# Substitutions in a nanobody against a PAS domain-containing protein

The target was a PAS domain-containing protein from an Anaerolineae bacterium.

Target sequence: MTHKADLLTSFFDNADAVMYMKDGQGHFIMVNRRAAELAGLSQEELVGKTSYDLVPKDEADRVSAVDQKVRETRAPLNFKDKLTLPSGEVTLLDHKFPVSIDGYPNAIGGIAIVISE

Starting nanobody, numbered sequentially along the chain: QVQLQESGGGLVQPGGSLRLSCSASGSTSGIYSNGWYRQALGKQRELVANINRGGSTNYIDSVKGRFTISRDNAKNMVYLQMNSLKPEDTAVYFCNAFELDGDSFGYVRMYWGQGTQVTVSS

In silico complex, binder last:
């Protein structure tokens, strides 16, 4: 892999924002270091999980409904959320957006700023 | 606390036009987007057209160029103009409002009308 891939990985993992991608069924397919820290998991452990593995069902249902709206409209949105993670309660502003990537139909990405933790 | 009521469905010949209307009442200030969905017999409900708070619109490919969503914020009305109708457009059409809370974290609601039948047949 090239120098460009190393630069992107460094940017991704050193950002103080939560960054992630999900497949069309809500599985995390890429997460940065900050996302993993909030989840209380390693990046390897978090890939493949869904919101239902991380937060109570009612919160995961809400996240899934918002994610589905992004998929259906193919348009970004901002969502203010409060999540009960294993590591504690967090509030965040999540910018969710559609992603077009071969092999991952209906993928979405997100960048979230933690407001309180 | 949003109530939605559709009107304007009916029977129409192929190539014809219909205009669906959706009135919204109640506390509408938190509405982030409005949409029209449809459900054909034996199929899943699908998005047809969406308009967000800023006025940006999105359509599924099968209706692009034929259907137009619009909104009159002063009247709390959302419209779907359907032109060049085809038999495959036959479905129950549902108005939707998607509410995101501006001041409270973790608030989302989806509101649905009762549906209005659109039938396109010769």
């Amino acid at each position: 892999m090239t120098h460009k891939a190393d630069l992107l990985t460094s940017f991704f993992d050193n950002a103080d924002a939560v960054m992630y991608m999900k497949d069309g069924q809500g599985h995390f397919i890429m997460v940065n270091r900050r996302a993993a820290e909030l989840a209380g998991l390693s990046q390897e452990e978090l890939v493949g999980k869904t919101s239902y593995d991380l937060v109570p069902k009612d919160e995961a249902d809400r996240v899934s409904a918002v994610d589905q709206k992004v998929r259906e409209t193919r348009a970004p949105l901002n969502f203010k959320d409060k999540l009960t993670l294993p590591s504690g309660e967090v509030t965040l502003l999540d910018h969710k957006f559609p992603v077009s990537i071969d092999g991952y139909p209906n993928a979405i990405g997100g960048i979230a700023i933690v407001i309180s933790e | 606390q949003v109530q939605l009521q559709e009107s304007g469905g009916g029977l129409v010949q192929p190539g014809g036009s219909l205009r669906l209307s959706c009135s919204a009442s109640g506390s509408t200030s938190g509405i982030y987007s409005n949409g029209w969905y449809r459900q054909a017999l034996g199929k899943q409900r699908e998005l047809v057209a969406n308009i967000n708070r800023g006025g940006s619109t999105n359509y599924i490919d099968s209706v692009k160029g034929r259907f137009t969503i619009s909104r009159d914020n002063a009247k709390n009305m959302v419209y779907l103009q359907m032109n060049s109708l085809k038999p495959e457009d036959t479905a129950v059409y549902f108005c939707n409002a998607f509410e995101l809370d501006g001041d409270s974290f973790g608030y989302v609601r989806m509101y649905w009308g009762q549906g209005t039948q659109v039938t396109v047949s010769s």

All structures and outcomes here were computed, with designs judged at their predicted interfaces, and none was measured.

## Trial 1: G54→D

The binder's G54, in CDR2, had no consistent contact with the target. The predicted binding outlook for G54→D was positive, and the variant became the working design.

D54 made no lasting contact either. Elsewhere, the binder's S33 gained a hydrogen bond to target K69, while binder Y37 lost its bond to K69 and binder G102 lost its backbone bond to target K80. These changes did not clearly explain the gain.

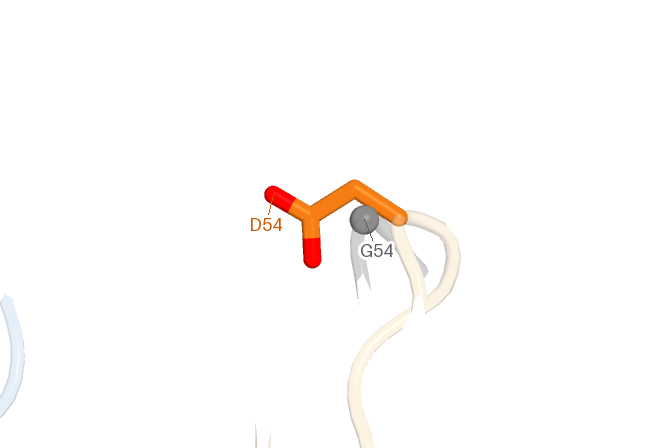
G54→D is shown with no target residue close enough to draw, in the close-up colours of gray for old, orange for new and blue for the target. Each close-up shows one of several predicted models, with close polar atoms joined by dashes; the text follows the consensus of the predictions, so the two can differ.

## Trial 2: N50→E

N50, also in CDR2, hydrogen-bonded to target K69 and rested against T73. With N50→E applied, predicted binding weakened sharply, so N50 stayed.

The variant could not be placed reliably on the target. Glutamate might seem a natural partner for a lysine, but it is longer than asparagine and may have crowded the site or brought its charge too near the target's E72.

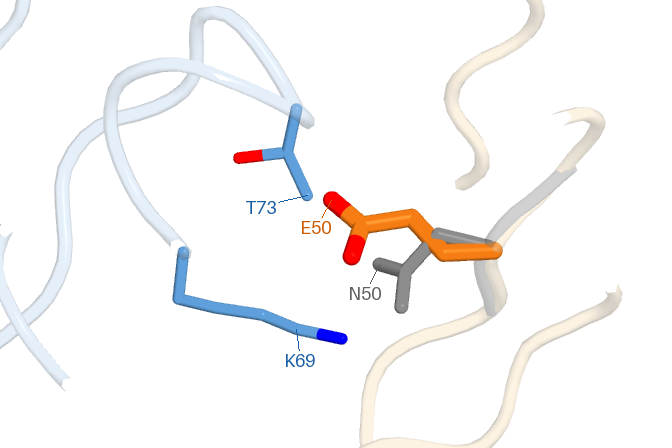
N50→E is overlaid on the earlier pose beside target K69 and T73.

## Trial 3: Y32→F

Y32, in CDR1, lay against the target's L77. Y32→F was flagged for a large predicted affinity loss and was discarded.

No dependable binding pose emerged. Phenylalanine keeps the ring and lacks only the hydroxyl, which suggested that this polar group mattered, although the contact with L77 alone did not show why.

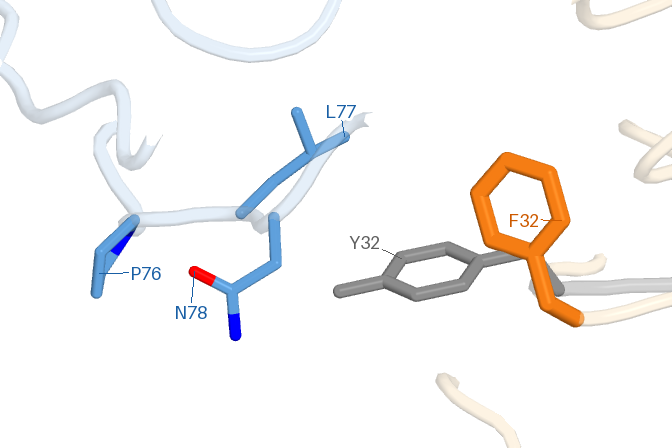
Y32→F is overlaid on the earlier pose near target P76, L77 and N78.

## Trial 4: Y107→R

Y107, in CDR3, only grazed target R62 and F79. With Y107→R, the binder ranked far below the working design in predicted binding, and tyrosine was kept.

R107 found no stable partner. Binder F105 lost contact with target I115, and binder G106 lost its backbone-to-backbone hydrogen bond with target K80. The tyrosine may have supported the loop's shape, and a positive charge near R62 could also have been unfavorable.

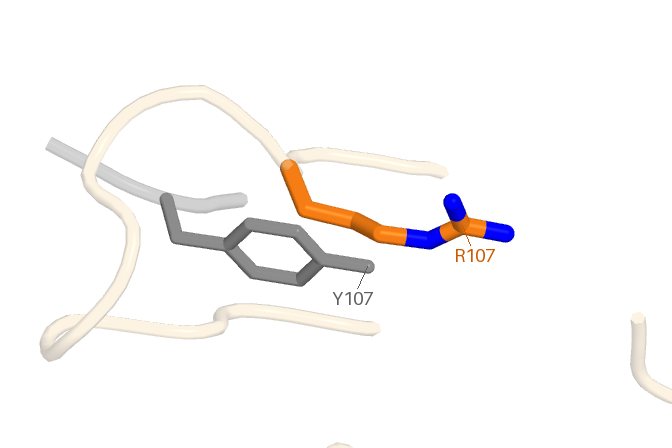
Y107→R is shown with no target residue near enough to draw.

## Trial 5: N52→I

N52, in CDR2, did not regularly touch the target. The computed outlook for N52→I was favorable, and the substitution joined the working design.

I52 settled against target T73, whose methyl group probably suited a branched, nonpolar neighbor. Binder Y32 gained contact with target K69 and a hydrogen bond to the backbone of P76, and binder Y37 recovered its bond to K69. In exchange, binder S33 and N50 lost their bonds to K69, and binder L47 left T73.

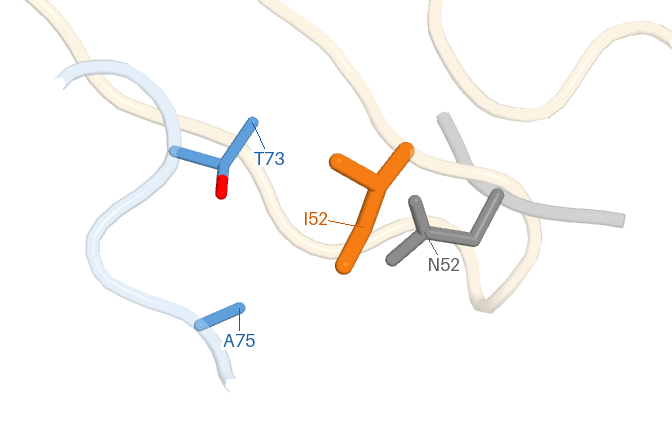
N52→I is shown beside target T73 and A75.

## Trial 6: F98→N, L100→F and G106→R

In CDR3, F98 sat against target V66 and K69, L100 touched L77 and F79, and G106 shared a backbone hydrogen bond with K80. When F98→N, L100→F and G106→R were applied together, modelled binding became far weaker, and none was retained.

The complex had no trustworthy pose. Losing an aromatic contact, enlarging the leucine or replacing a flexible glycine could each have hurt, and this trial could not separate them.

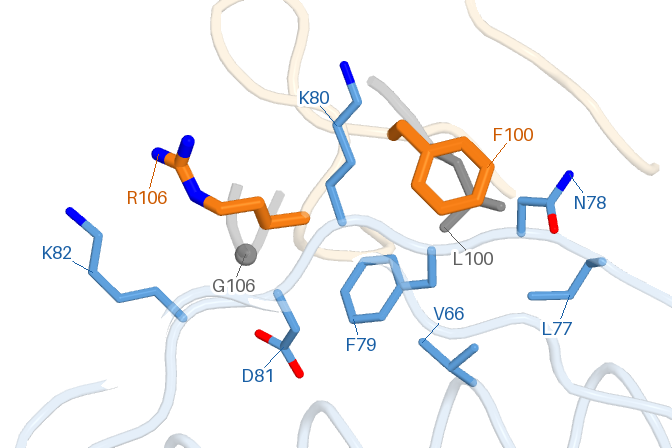
G106→R and L100→F are overlaid on the earlier pose near target V66 and L77 through K82.

## Trial 7: L100→F, F105→V and V108→P

Again in CDR3, L100 contacted target L77 and F79, F105 covered K80, D81, T91 and I115, and V108 met R62 and F79. The combination of L100→F, F105→V and V108→P was flagged for a steep drop in predicted affinity and was dropped.

The pose shifted. F100 added target V66 and K69 to its contacts and P108 added V66, but V105 came away from the surface. Binder Q44 reached target Y52, and binder R45 formed salt bridges with target D58 and D61. Meanwhile, binder Y32 lost its hold on P76 and L77, and binder Y37 lost its bond to K69. The new contacts apparently did not make up for those lost, though no single substitution could be blamed.

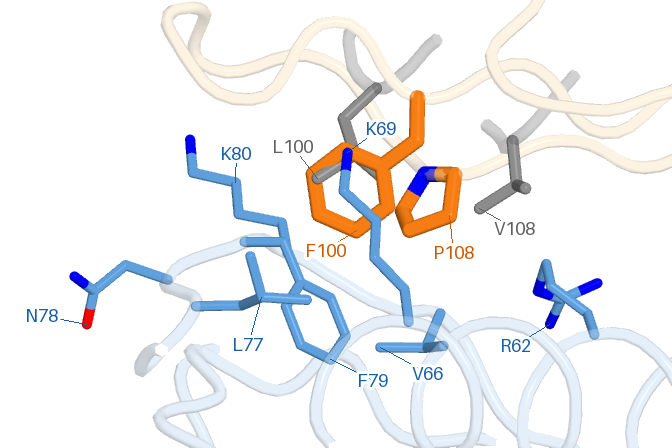
L100→F and V108→P are shown with target R62, V66, K69 and L77 through K80.

## Trial 8: N50→S

By now, the binder's N50 hydrogen-bonded to the backbone of target E72 and still leaned on T73. With N50→S, the binder ranked alongside the working design in predicted binding, and asparagine remained.

Serine only brushed E72 and T73, so the asparagine's contacts seemed dispensable. Taken with the glutamate result, this suggested that the position tolerated a small neutral side chain more readily than a longer, charged one.

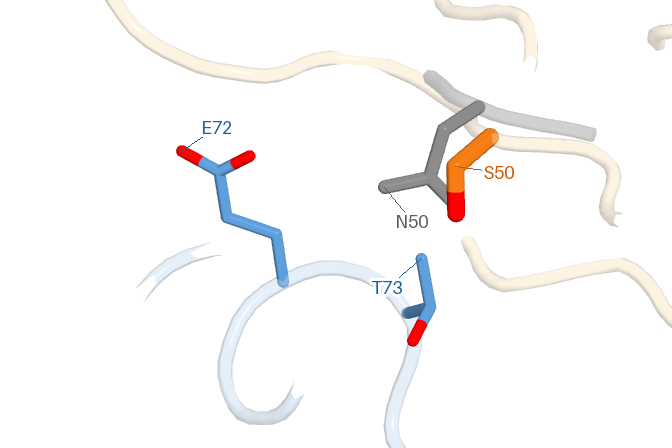
N50→S is shown next to target E72 and T73.

## Trial 9: Y32→L

The binder's Y32 now touched target K69 and L77 and hydrogen-bonded to the backbone of P76. The predicted outlook for Y32→L was strongly negative, so tyrosine stayed.

The variant had no reliable placement. Leucine is hydrophobic but cannot make that hydrogen bond. Since phenylalanine had also fared badly, the site probably needed a hydroxyl held at the reach of a tyrosine ring.

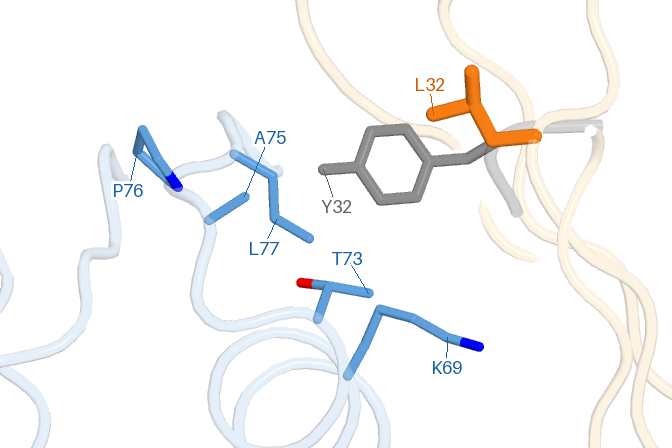
Y32→L is shown among target K69, T73, A75, P76 and L77.

## Trial 10: S104→I

S104, in CDR3, made only glancing contact with target K80. When S104→I was applied, predicted binding fell substantially, and the working design was unchanged.

No convincing pose was found. The serine's slight contact did not explain so large an effect, although a bulkier, branched residue may have been awkward in this version of the loop.

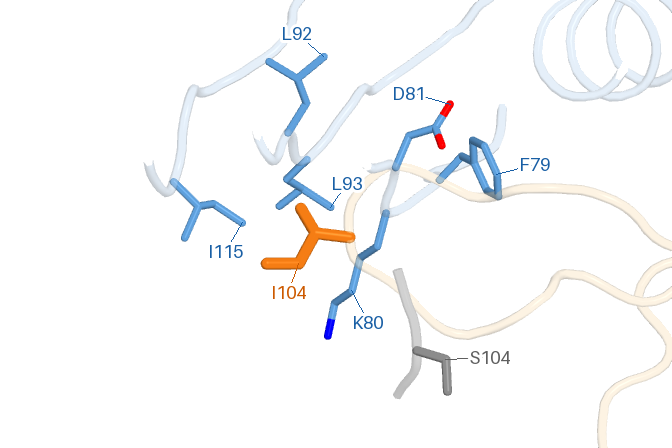
S104→I is overlaid on the earlier pose near target F79, K80, D81, L92, L93 and I115.

## Trial 11: F105→Y

The binder's F105 lay across target K80, D81, T91 and I115. F105→Y was flagged for a major loss of computed affinity and was set aside.

Its position on the target was uncertain. The added hydroxyl lengthens an already large side chain, and it may have lacked room or a hydrogen-bonding partner there.

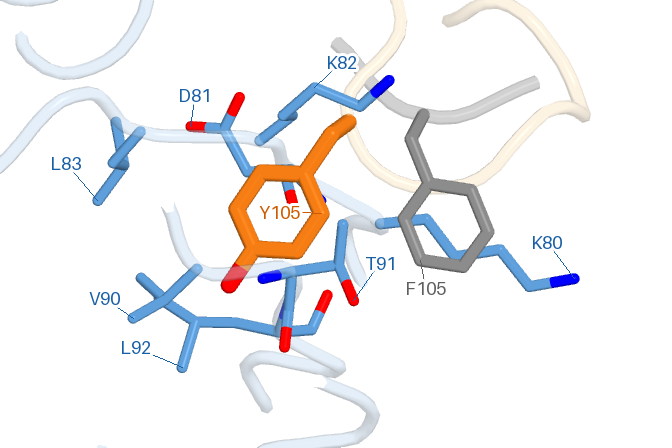
F105→Y is overlaid on the earlier pose near target K80 through L83 and V90 through L92.

## Trial 12: N34→M, G102→E and F105→V

N34, in CDR1, had no persistent target contact. In CDR3, G102 had a backbone hydrogen bond to target K80 in this model, and F105 touched K80, D81, T91 and I115. With N34→M, G102→E and F105→V, the binder ranked above the working design in predicted binding, and all three were carried forward.

M34 stayed off the target, E102 touched target N78, and V105 kept K80, D81 and T91 while trading I115 for K82. The gain could not be assigned to any one substitution. Still, valine had lost contact in the shifted pose of trial 7 and held on here, so its fit probably depended on the surrounding loop.

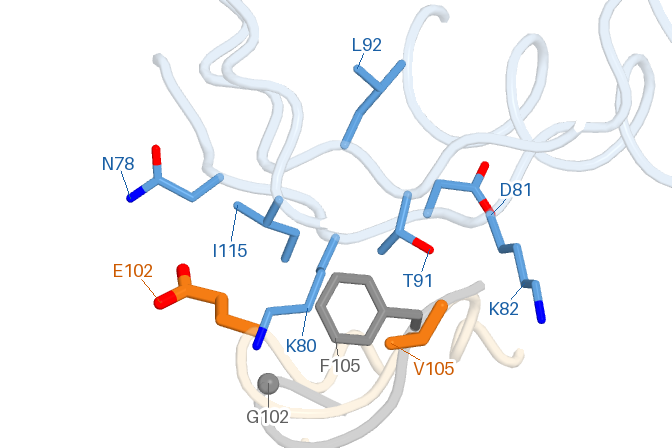
F105→V and G102→E are shown with target N78, K80 through K82, T91, L92 and I115.

## Trial 13: I52→N

The binder's I52 rested against target T73, and I52→N restored the starting residue. The modelled binding outlook was much worse, so isoleucine was retained.

N52 merely skimmed T73 and A75. Binder N50 lost its bond to the backbone of target E72, while binder N96 gained one to K69. Isoleucine had now been favored in two backgrounds, supporting the idea that nonpolar contact with T73 helped seat CDR2.

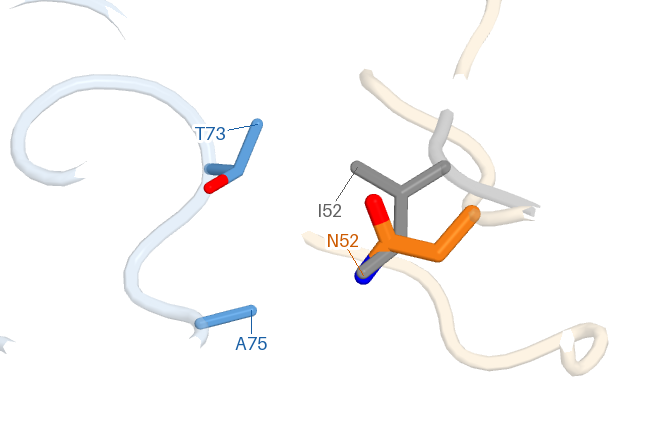
I52→N is shown beside target T73 and A75.

## Trial 14: L100→D

The binder's L100 sat against the hydrophobic target pair L77 and F79. With L100→D applied, binding was expected to weaken greatly, and leucine was kept.

The nanobody took a different pose, in which D100 formed a salt bridge with target K69. That charge pair apparently could not compensate for losing the nonpolar fit against L77 and F79.

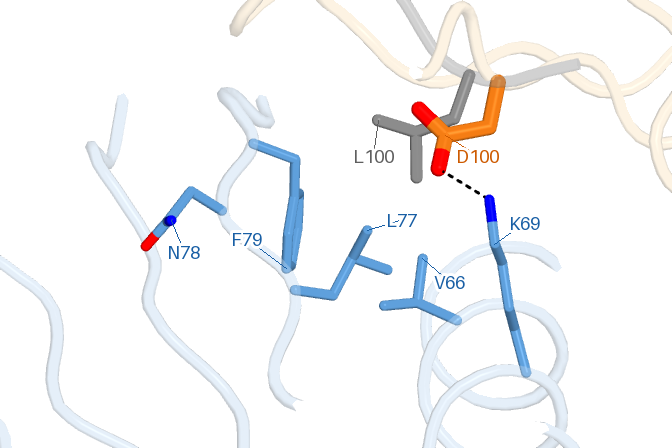
L100→D is shown with target V66, K69, L77, N78 and F79.

## Trial 15: M110→E

M110, late in CDR3, had no sustained contact with the target. M110→E was flagged for a predicted affinity gain and entered the working design.

E110 formed a salt bridge with target K69, the same partner that D100 had found. The likely difference was that this acid came from a previously unengaged position, so the hydrophobic contacts remained in place.

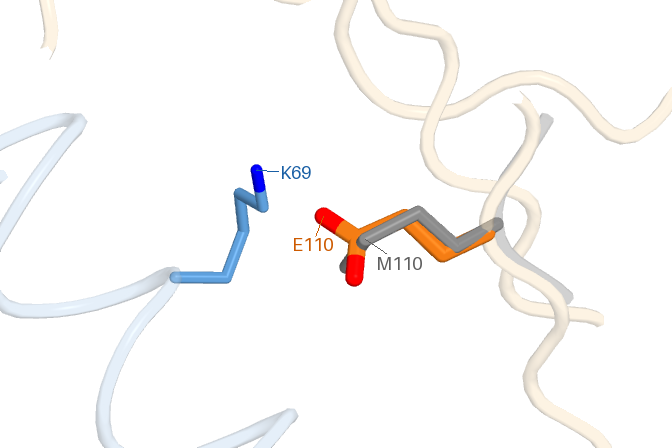
M110→E is shown with target K69.

## Trial 16: S104→I

The binder's S104 still only brushed target K80, and S104→I was tried on the updated sequence. The variant ranked about level with the working design in predicted binding, and serine stayed.

I104 touched K80 just as lightly. The substitutions adopted since trial 10, three of them in CDR3, may have made the loop more tolerant, but isoleucine offered no predicted benefit in either background.

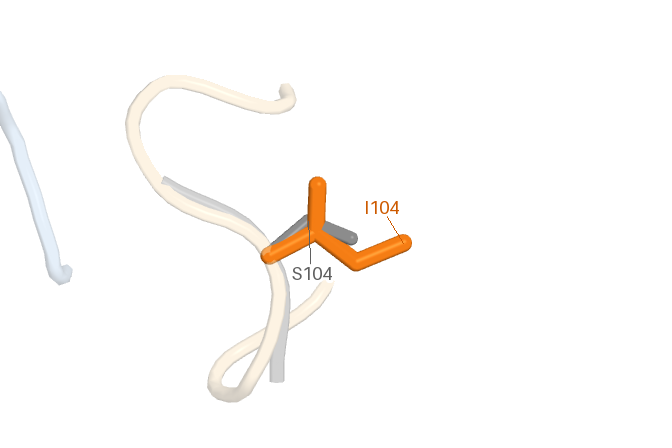
S104→I is shown with no target residue within drawing range.

## Trial 17: S33→Q, L100→A and G106→F

S33, in CDR1, lightly touched target K69 and T73. In CDR3, L100 contacted L77 and F79, and G106 held its backbone bond to K80. The predicted outlook for S33→Q, L100→A and G106→F together was very poor, and none was adopted.

No credible pose remained. Alanine would cover less of the hydrophobic patch, while phenylalanine or glutamine might crowd their sites, but the individual effects were unresolved.

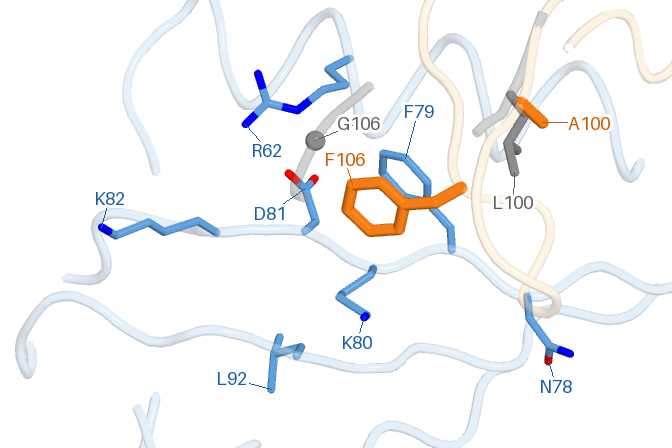
G106→F and L100→A are overlaid on the earlier pose near target R62, N78 through K82 and L92.

## What the predictions favored for this target

The best design came from trial 15 and carried N34→M, N52→I, G54→D, G102→E, F105→V and M110→E. It ranked far above the starting nanobody in predicted binding, with a confidently modelled interface.

Final sequence: QVQLQESGGGLVQPGGSLRLSCSASGSTSGIYSMGWYRQALGKQRELVANIIRDGSTNYIDSVKGRFTISRDNAKNMVYLQMNSLKPEDTAVYFCNAFELDEDSVGYVREYWGQGTQVTVSS

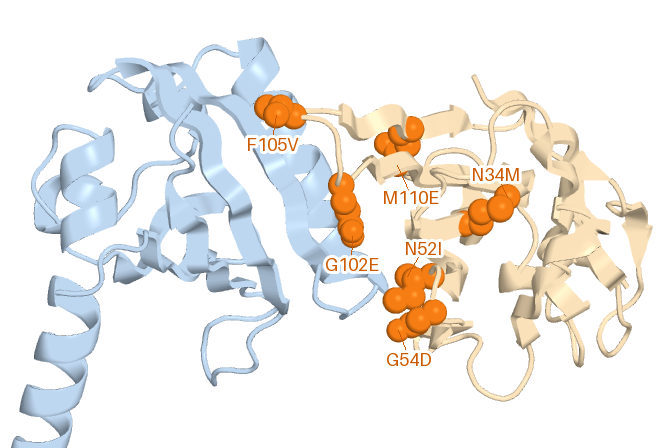
The final complex shows the target in pale blue and the binder in pale orange, with side chains that differ from the start as orange spheres.

Along the target's helical face, the predictions favored surrounding K69 with aromatic residues and an acid. Binder F98 covered A65, V66 and K69, Y37 hydrogen-bonded to K69 and E72, and E110 supplied the salt bridge. Tyrosine was preferred at binder position 32, where it touched K69 and L77 and bonded to the backbone of P76. Target T73 suited the nonpolar I52, with a small, neutral, polar residue at binder position 50.

Along the target's strands, the models favored leucine at binder position 100 against L77 and F79, with V108 also meeting F79. Binder G106 paired with the backbone of K80, apparently supported by Y107, and position 105 accommodated phenylalanine or, in a suitable loop, valine. G106 and F98 were changed only in combinations, so their individual importance remained uncertain.

The predictions argued against removing the hydroxyl at binder position 32, adding one at 105, or introducing glutamate at 50, aspartate at 100 or arginine at 107. Charge pairing was favored where it added to the existing fit, and disfavored in the variants that gained it by shifting the pose and giving up established contacts.